# Minibinder substitutions against phage tail tube protein FII

The target is phage tail tube protein FII from Bacillota.

Target sequence: MPKLGNKVVNYSIYARENNTPVKIDDTTSVQLPSIEMLTDTIKGAGIMGEIDYPTFFQPGSMSLEINIRVSGEKLGLLASAQSIEVRWITDVFDTNDIKVGVDSHKAFMKCTPKKLEEGKLEPGSPQDGSFEYEVFTYKRITNGKEILNIDKFNNIFAINGKNVMQDVQAFL

Starting binder: SSKRMRRMKQLQKAQKESLEKVLEQNGASVSVEEDDGGSGRYLMPAEQVVEAMNMFFAKIEELKQQ

This is the structural model for those sequences.
Amino acid sequence: MPKLGNKVVNYSIYARENNTPVKIDDTTSVQLPSIEMLTDTIKGAGIMGEIDYPTFFQPGSMSLEINIRVSGEKLGLLASAQSIEVRWITDVFDTNDIKVGVDSHKAFMKCTPKKLEEGKLEPGSPQDGSFEYEVFTYKRITNGKEILNIDKFNNIFAINGKNVMQDVQAFL
Amino acid sequence: SSKRMRRMKQLQKAQKESLEKVLEQNGASVSVEEDDGGSGRYLMPAEQVVEAMNMFFAKIEELKQQ
Repeated sequence: MPKLGNKVVNYSIYARENNTPVKIDDTTSVQLPSIEMLTDTIKGAGIMGEIDYPTFFQPGSMSLEINIRVSGEKLGLLASAQSIEVRWITDVFDTNDIKVGVDSHKAFMKCTPKKLEEGKLEPGSPQDGSFEYEVFTYKRITNGKEILNIDKFNNIFAINGKNVMQDVQAFL
Repeated sequence: SSKRMRRMKQLQKAQKESLEKVLEQNGASVSVEEDDGGSGRYLMPAEQVVEAMNMFFAKIEELKQQ
């Protein structure tokens, strides 16, 4: 059943240091990663006896972008952040365009800063800084349930708690 | 082993088809540069990744019935 009017109601974003969340205030937007899925060509049919198994649904580059009016004292945090959490709520409507609830989402990302733009100095205008991060792990939780877990360090790709590679290997 | 290689080709095909179908259903026709080996890059948000994976698992079950 399609849901109508499914809009972002609010969000908050935190950098985690020593397992302590520090809220990043004054952001104007956060662009969550689009996930680049790579498909590999199987190299040389029959030449790989007991082969190293290629990873299906291999994620490529994942990027997070944080836009902020003025970084101010947060510049040090933004320039060094390696663990970022985003929380947001979306509304849910039924087929009669009646709001029936909300979905609560969290994304946990381990990352490293990739691009640091402090913005433009122009009197009377916002500075409009932009901070971009290379994302190595992405864990999405919606309504308390793990939806997606990608970890490029440990070769984890799990959907609803189920590791994809186990099913692939069982079929082979 | 030819059985393992055949199954890997079936999985690779299923993977590509599920990714392409999800992108098409969401109004994207991201070109896959298949010059000689069928490698592709598919950019999508997390929700679409989950949808594509569900289609992929359904295709695996279908292949098991053959």

All structures and binding effects here are computed, judged from a structure predictor's assessment of the interface rather than measured.

## The start of helix 2 and the adjoining strand

The binder's Glu47→Lys mutant is predicted to bind far more weakly than the starting design, which is the first baseline. Glu47, in helix 2, forms a salt bridge with target Arg140. Lysine probably turns that attraction into repulsion, and no reliable bound arrangement emerges.

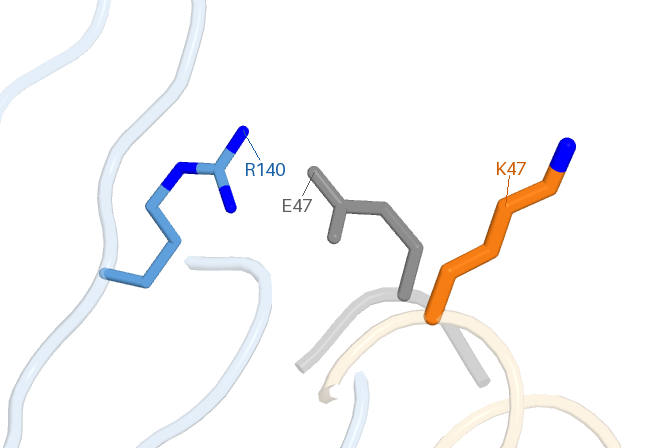
Glu47→Lys beside target Arg140, with the old side chain in gray, the new one in orange and the target in blue. The close-ups each come from a single predicted structure, whose polar contacts are dashed; only those that persist from model to model count as bonds in the text.

Met44→Gln also gives much weaker predicted binding. Binder Met44, in strand 2, makes a backbone hydrogen bond with target Ile35. Glutamine could make the same bond, so the mutant's uncertain placement suggests that the nonpolar side chain matters too.

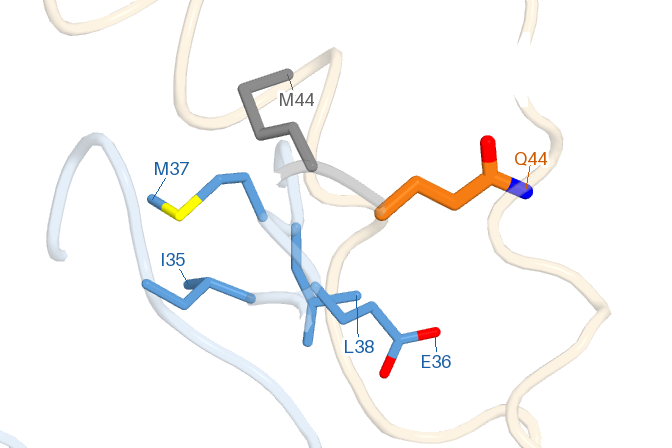
Met44→Gln laid onto the baseline pose, with target Ile35, Glu36, Met37 and Leu38.

## Helix 1

With Ser18→Arg, the binder is expected to bind far more weakly. Ser18 has no consistent contact with the target, yet the mutant cannot be positioned with confidence. The contacts do not explain this result.

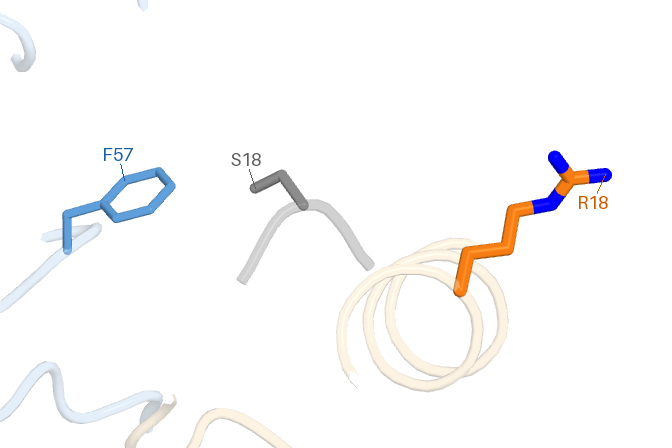
Ser18→Arg laid onto the baseline pose, near target Phe57.

Leu11→Ile leaves predicted binding essentially unchanged. Both side chains lie against target Phe56, Val168, Phe171 and Leu172, and binder Lys9 picks up a contact with target Ile42. This hydrophobic patch seems to accept either shape, and the baseline keeps leucine.

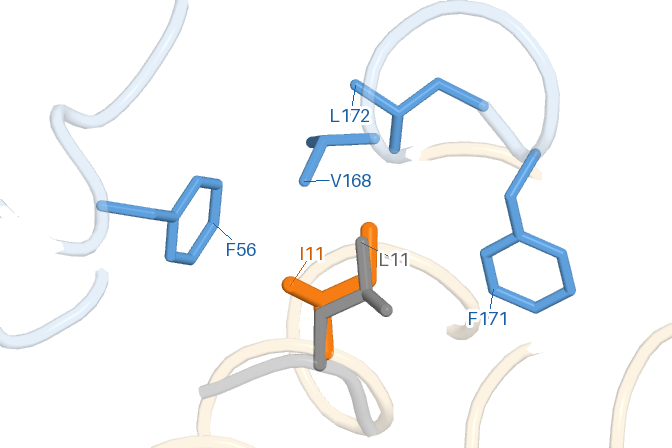
Leu11→Ile among target Phe56, Val168, Phe171 and Leu172.

The Leu19→Glu mutant is predicted to bind much more weakly. Binder Leu19 rests on target Met37 and Phe57, nonpolar neighbours that offer a carboxylate little to make up for lost water. That mismatch may be why the model finds no convincing complex.

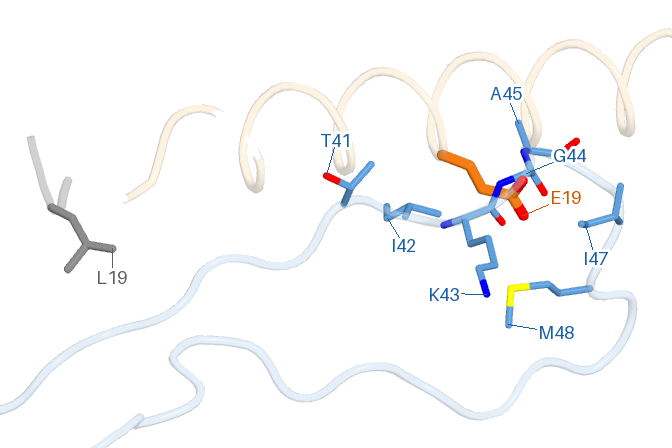
Leu19→Glu laid onto the baseline pose, with target residues including Thr41, Ile42, Lys43 and Met48.

## The two helices and the strand between them

Phe57→Leu in the binder's helix 2 is predicted to bind more tightly, and becomes the baseline. The phenylalanine meets target Val164 and Asp167, whereas the leucine in this model keeps only Asp167. Elsewhere, binder Val50 reaches target Leu148 and binder Ile60 reaches target Val168. The smaller side chain may let the whole helix settle more snugly.

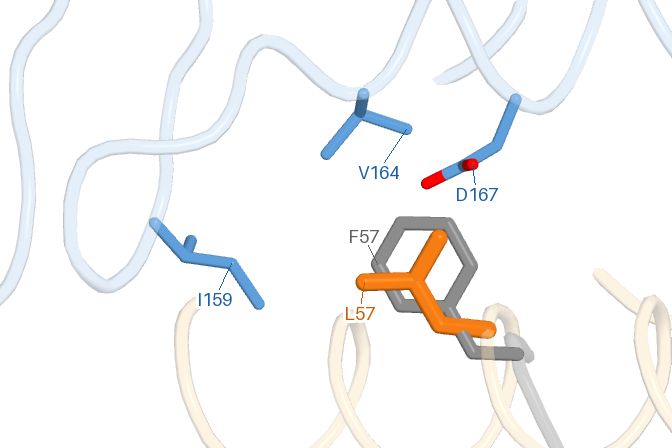
Binder Phe57→Leu with target Ile159, Val164 and Asp167.

Gln12→Ala, in helix 1, makes no appreciable difference to predicted binding. The glutamine only brushes target Asp40 and Phe56, and the alanine only brushes target Ile42 and Phe56. The long polar side chain apparently adds little, and the baseline stays as it is.

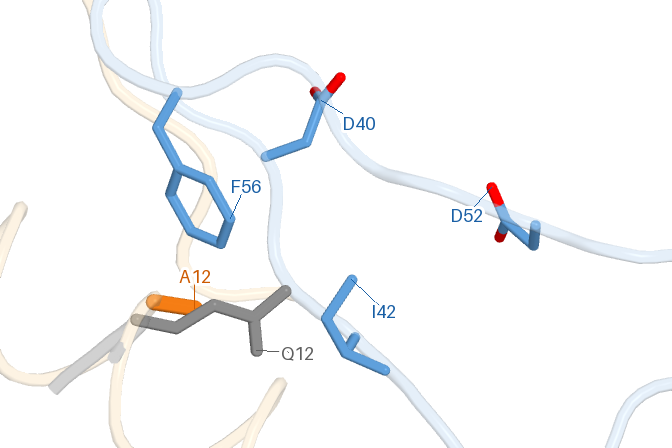
Gln12→Ala near target Asp40, Ile42, Asp52 and Phe56.

A mutant combining Arg4→Tyr, Ser39→Lys and Phe56→Ile is predicted to bind far more weakly. In the baseline, Arg4 of helix 1 touches target Leu172, and Ser39 of strand 2 hydrogen-bonds to the backbone of target Thr41. Binder Phe56, in helix 2, sits against target Phe57, Val164 and Val168. The mutant has no dependable pose, and the loss cannot be assigned to any one substitution.

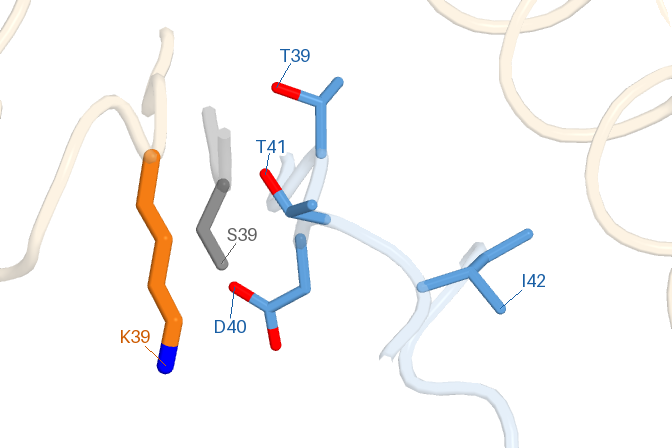
Ser39→Lys with target Thr39, Asp40, Thr41 and Ile42.

Gln15→Arg, in helix 1, is predicted to bind more tightly and is carried forward along with Leu57. The glutamine lies against target Thr39, Phe56 and Phe57. Arginine keeps the Phe57 contact and hydrogen-bonds to the backbone of target Leu38, so its long reach may provide a useful polar anchor.

The surrounding contacts shift as well. Binder Gln10, Lys16 and Met53 gain target Phe171, Thr39 and Met37, respectively, while binder Met8, Leu11 and Ile60 lose target Pro54, Phe56 and Phe171.

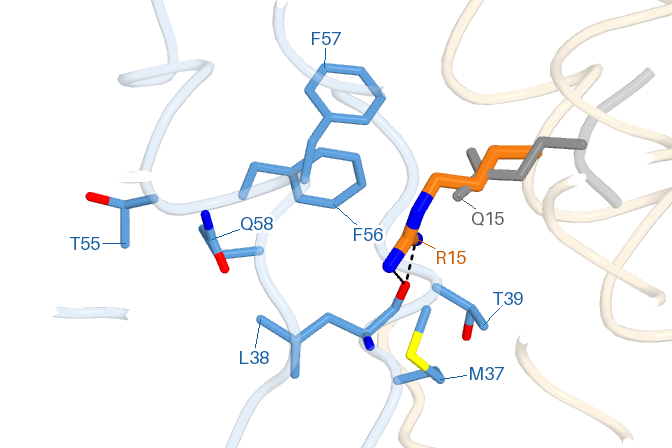
Gln15→Arg with target residues including Leu38, Thr39, Phe56 and Phe57.

## Around the paired strands

Predicted binding is much weaker with Leu19→His. In the current baseline, binder Leu19 contacts target Met37, and with histidine the binder has no clear placement. Like the glutamate result, this suggests that the site suits a nonpolar side chain better than a polar one.

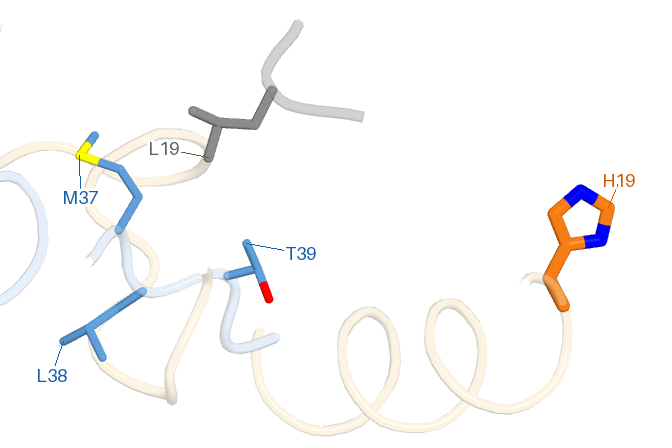
Leu19→His laid onto the baseline pose, beside target Met37, Leu38 and Thr39.

Together, Leu19→His, Gly40→Ala and Leu43→Val are also predicted to bind far more weakly than the baseline. This time a pose does emerge. His19 still touches target Met37, and in strand 2, Ala40 keeps the backbone hydrogen bonding to target Thr39 while Val43 stays against target Glu36. Binder Arg4 gains a hydrogen bond to target Tyr53, Arg15 adds target Thr39 and Phe56, and Leu11 loses target Val168. These shifts do not explain so large a drop, but histidine is a likely contributor, given its effect alone.

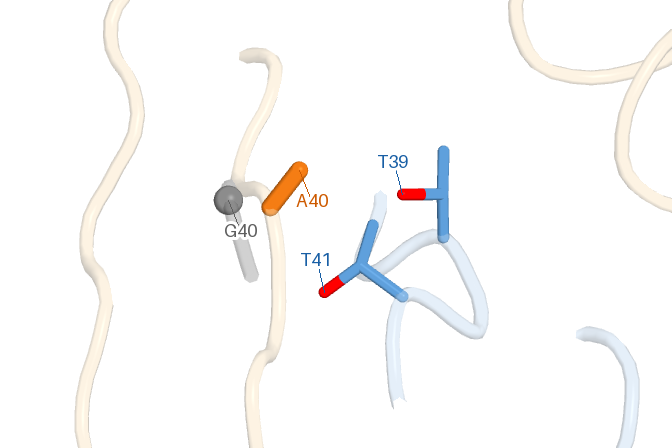
Gly40→Ala with target Thr39 and Thr41.

The Gly37→Asp mutant is expected to bind about as tightly as the baseline. Gly37, in a binder loop, only grazes target Thr41, whereas aspartate forms a salt bridge with target Lys43. A charge pair on a flexible loop may gain little over contact with water, and the substitution is not kept.

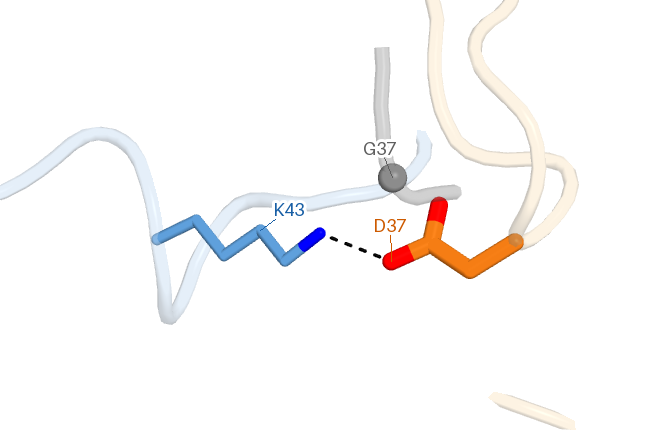
Gly37→Asp beside target Lys43, with the old binder laid onto the new pose.

## The middle of helix 1

Gln12→Arg is predicted to bind more weakly. Gln12 now rests on target Ile42 and Phe56, but arginine makes only a glancing contact with Phe56. Binder Arg15 trades its hydrogen bond to the target Leu38 backbone for one to the Phe56 backbone and adds target Thr39. Binder Leu11 regains target Phe56, while Met53 loses target Met37. Since alanine is tolerated here, the likely trouble is extra bulk or positive charge one helical turn from Arg15.

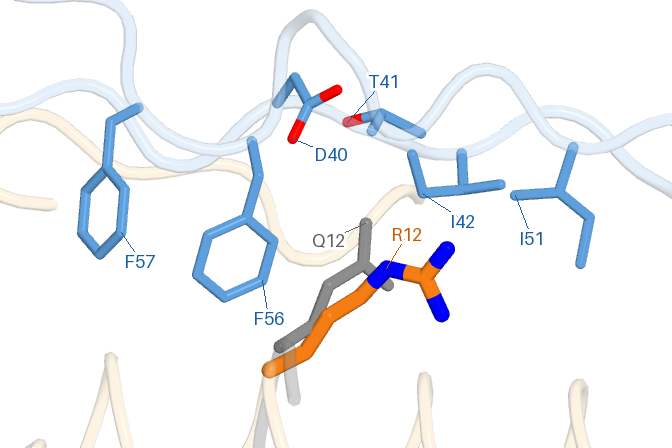
Gln12→Arg with target residues including Asp40, Ile42, Phe56 and Phe57.

Lys13→Glu has no real effect on predicted binding and is not adopted. Neither side chain makes lasting contact with the target, although binder Gln12 newly touches target Thr41. The position probably faces solvent, where reversing a charge costs little.

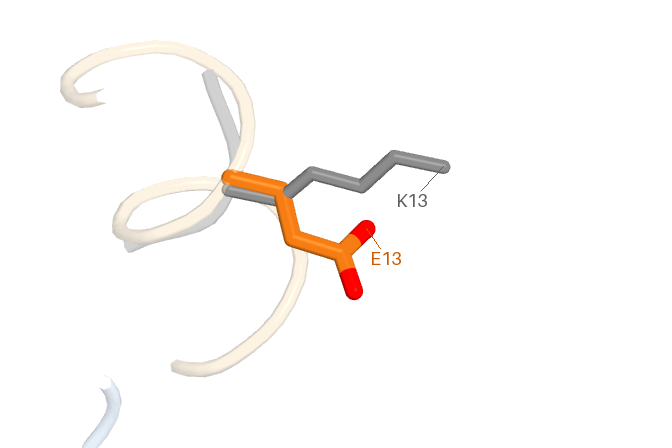
Lys13→Glu, with no target residue close enough to be drawn.

## The face of helix 2

With Leu57→Asn, the binder is predicted to bind much more weakly. Leu57 lies against target Val164 and Asp167 in this baseline, and the mutant yields no trustworthy complex. Asparagine is close to leucine in size but polar, and less suited to a helix. Across the three residues tried, a moderately sized hydrophobic side chain appears to fit best.

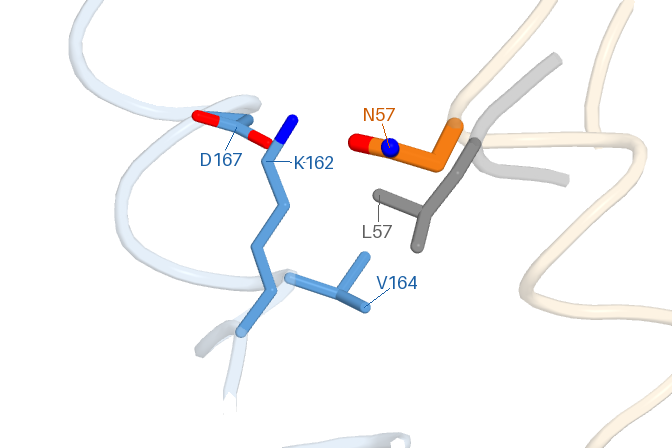
Leu57→Asn with target Lys162, Val164 and Asp167.

Phe56→Ser likewise weakens predicted binding sharply. The binder's ring covers target Phe57, Val164 and Val168, and without it the pose is uncertain. A small polar serine would presumably leave a gap in this hydrophobic cluster.

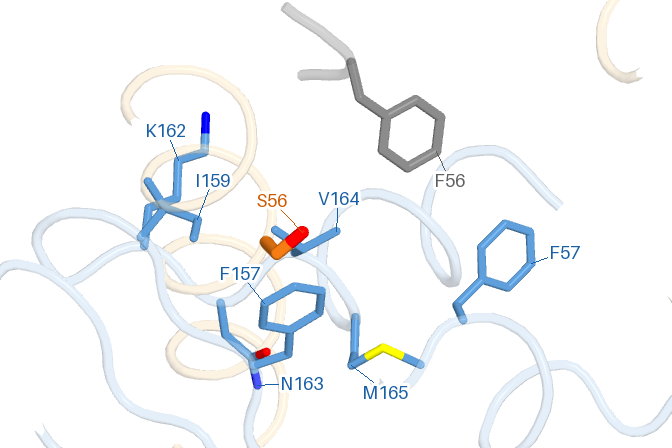
Binder Phe56→Ser laid onto the baseline pose, with target residues including Phe57, Phe157, Ile159 and Val164.

## Position 12, the loop and strand 2

The combination of Gln12→Ala, Gly37→Asp and Gly40→Ala is predicted to bind far more weakly. In the baseline, these positions meet target Ile42 and Phe56, Thr41, and Thr39, respectively, but the mutant cannot be placed reliably. The first two substitutions are each neutral when tried alone. Replacing two nearby glycines might strain the approach to the strand, though nothing isolates that cause.

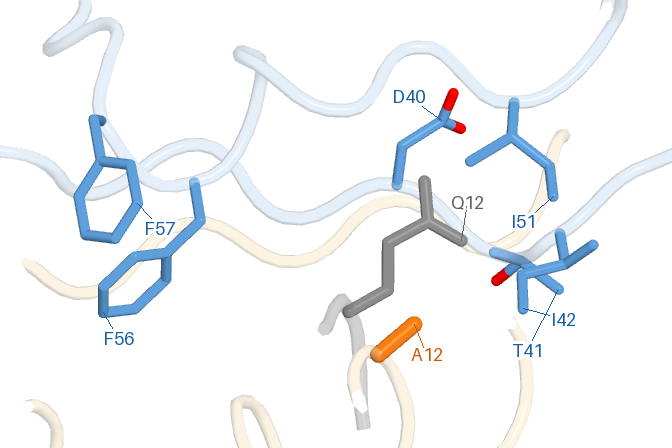
Gln12→Ala in the mutant with Asp37 and Ala40, near target residues including Thr41, Ile42 and Phe56.

The combination of Gln12→Ala, Gly40→Ala and Leu43→Val is predicted to bind more tightly, and becomes the baseline. Ala12 retains target Ile42 and Phe56, and Ala40 preserves the backbone hydrogen bonding to target Thr39. Val43 touches target Ser34 where leucine touched Glu36, and binder Val49 loses target Met37. Valine's preference for strands may help, but the contacts give no clear reason for the gain, and no single substitution can take the credit.

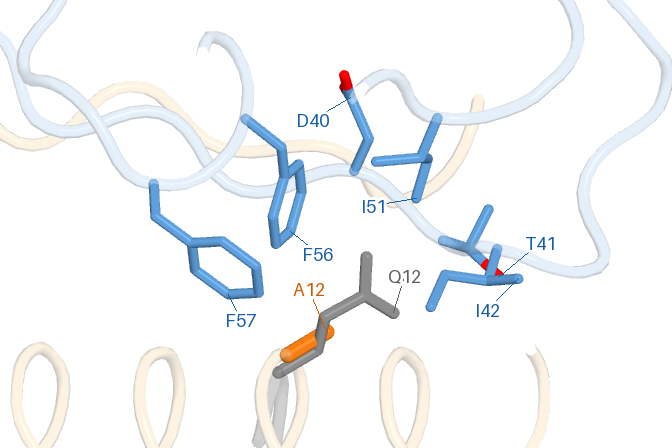
Gln12→Ala in the mutant with Ala40 and Val43, near target residues including Thr41, Ile42 and Phe56.

## What the target wants

The best design carries Gln12→Ala, Gln15→Arg, Gly40→Ala, Leu43→Val and Phe57→Leu. It is predicted to bind far more tightly than the starting binder, with a confidently modelled interface.

Final binder: SSKRMRRMKQLAKARKESLEKVLEQNGASVSVEEDDGGSARYVMPAEQVVEAMNMFLAKIEELKQQ

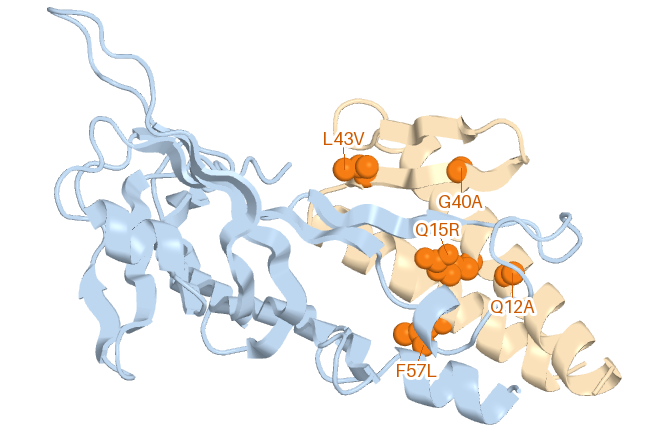
The final complex, with the target in pale blue, the binder in pale orange and the side chains that differ from the start as orange spheres.

The predictions favor a binder that pairs a strand with the target and covers the neighbouring hydrophobic surface with two helices. Binder residues 40, 42 and 44 make backbone hydrogen bonds with target Thr39, Met37 and Ile35, and position 44 does better with methionine than glutamine. Binder Arg41 pairs with target Glu36, an acid at 47 suits target Arg140, and arginine at 15 reaches the target Leu38 backbone.

On the helices, the favored side chains are leucine or isoleucine at 11, leucine at 19, phenylalanine at 56 and leucine at 57. Binder Met8, Val49, Val50 and Met53 add further nonpolar packing, though none is varied here. Position 12 accepts alanine or glutamine, and position 13 tolerates either charge.

The predictions argue against polar replacements at binder positions 19, 44, 56 and 57, lysine at 47, and arginine at 12 or 18. An added salt bridge on the loop brings no predicted benefit, and substitutions that are harmless alone still need checking in combination.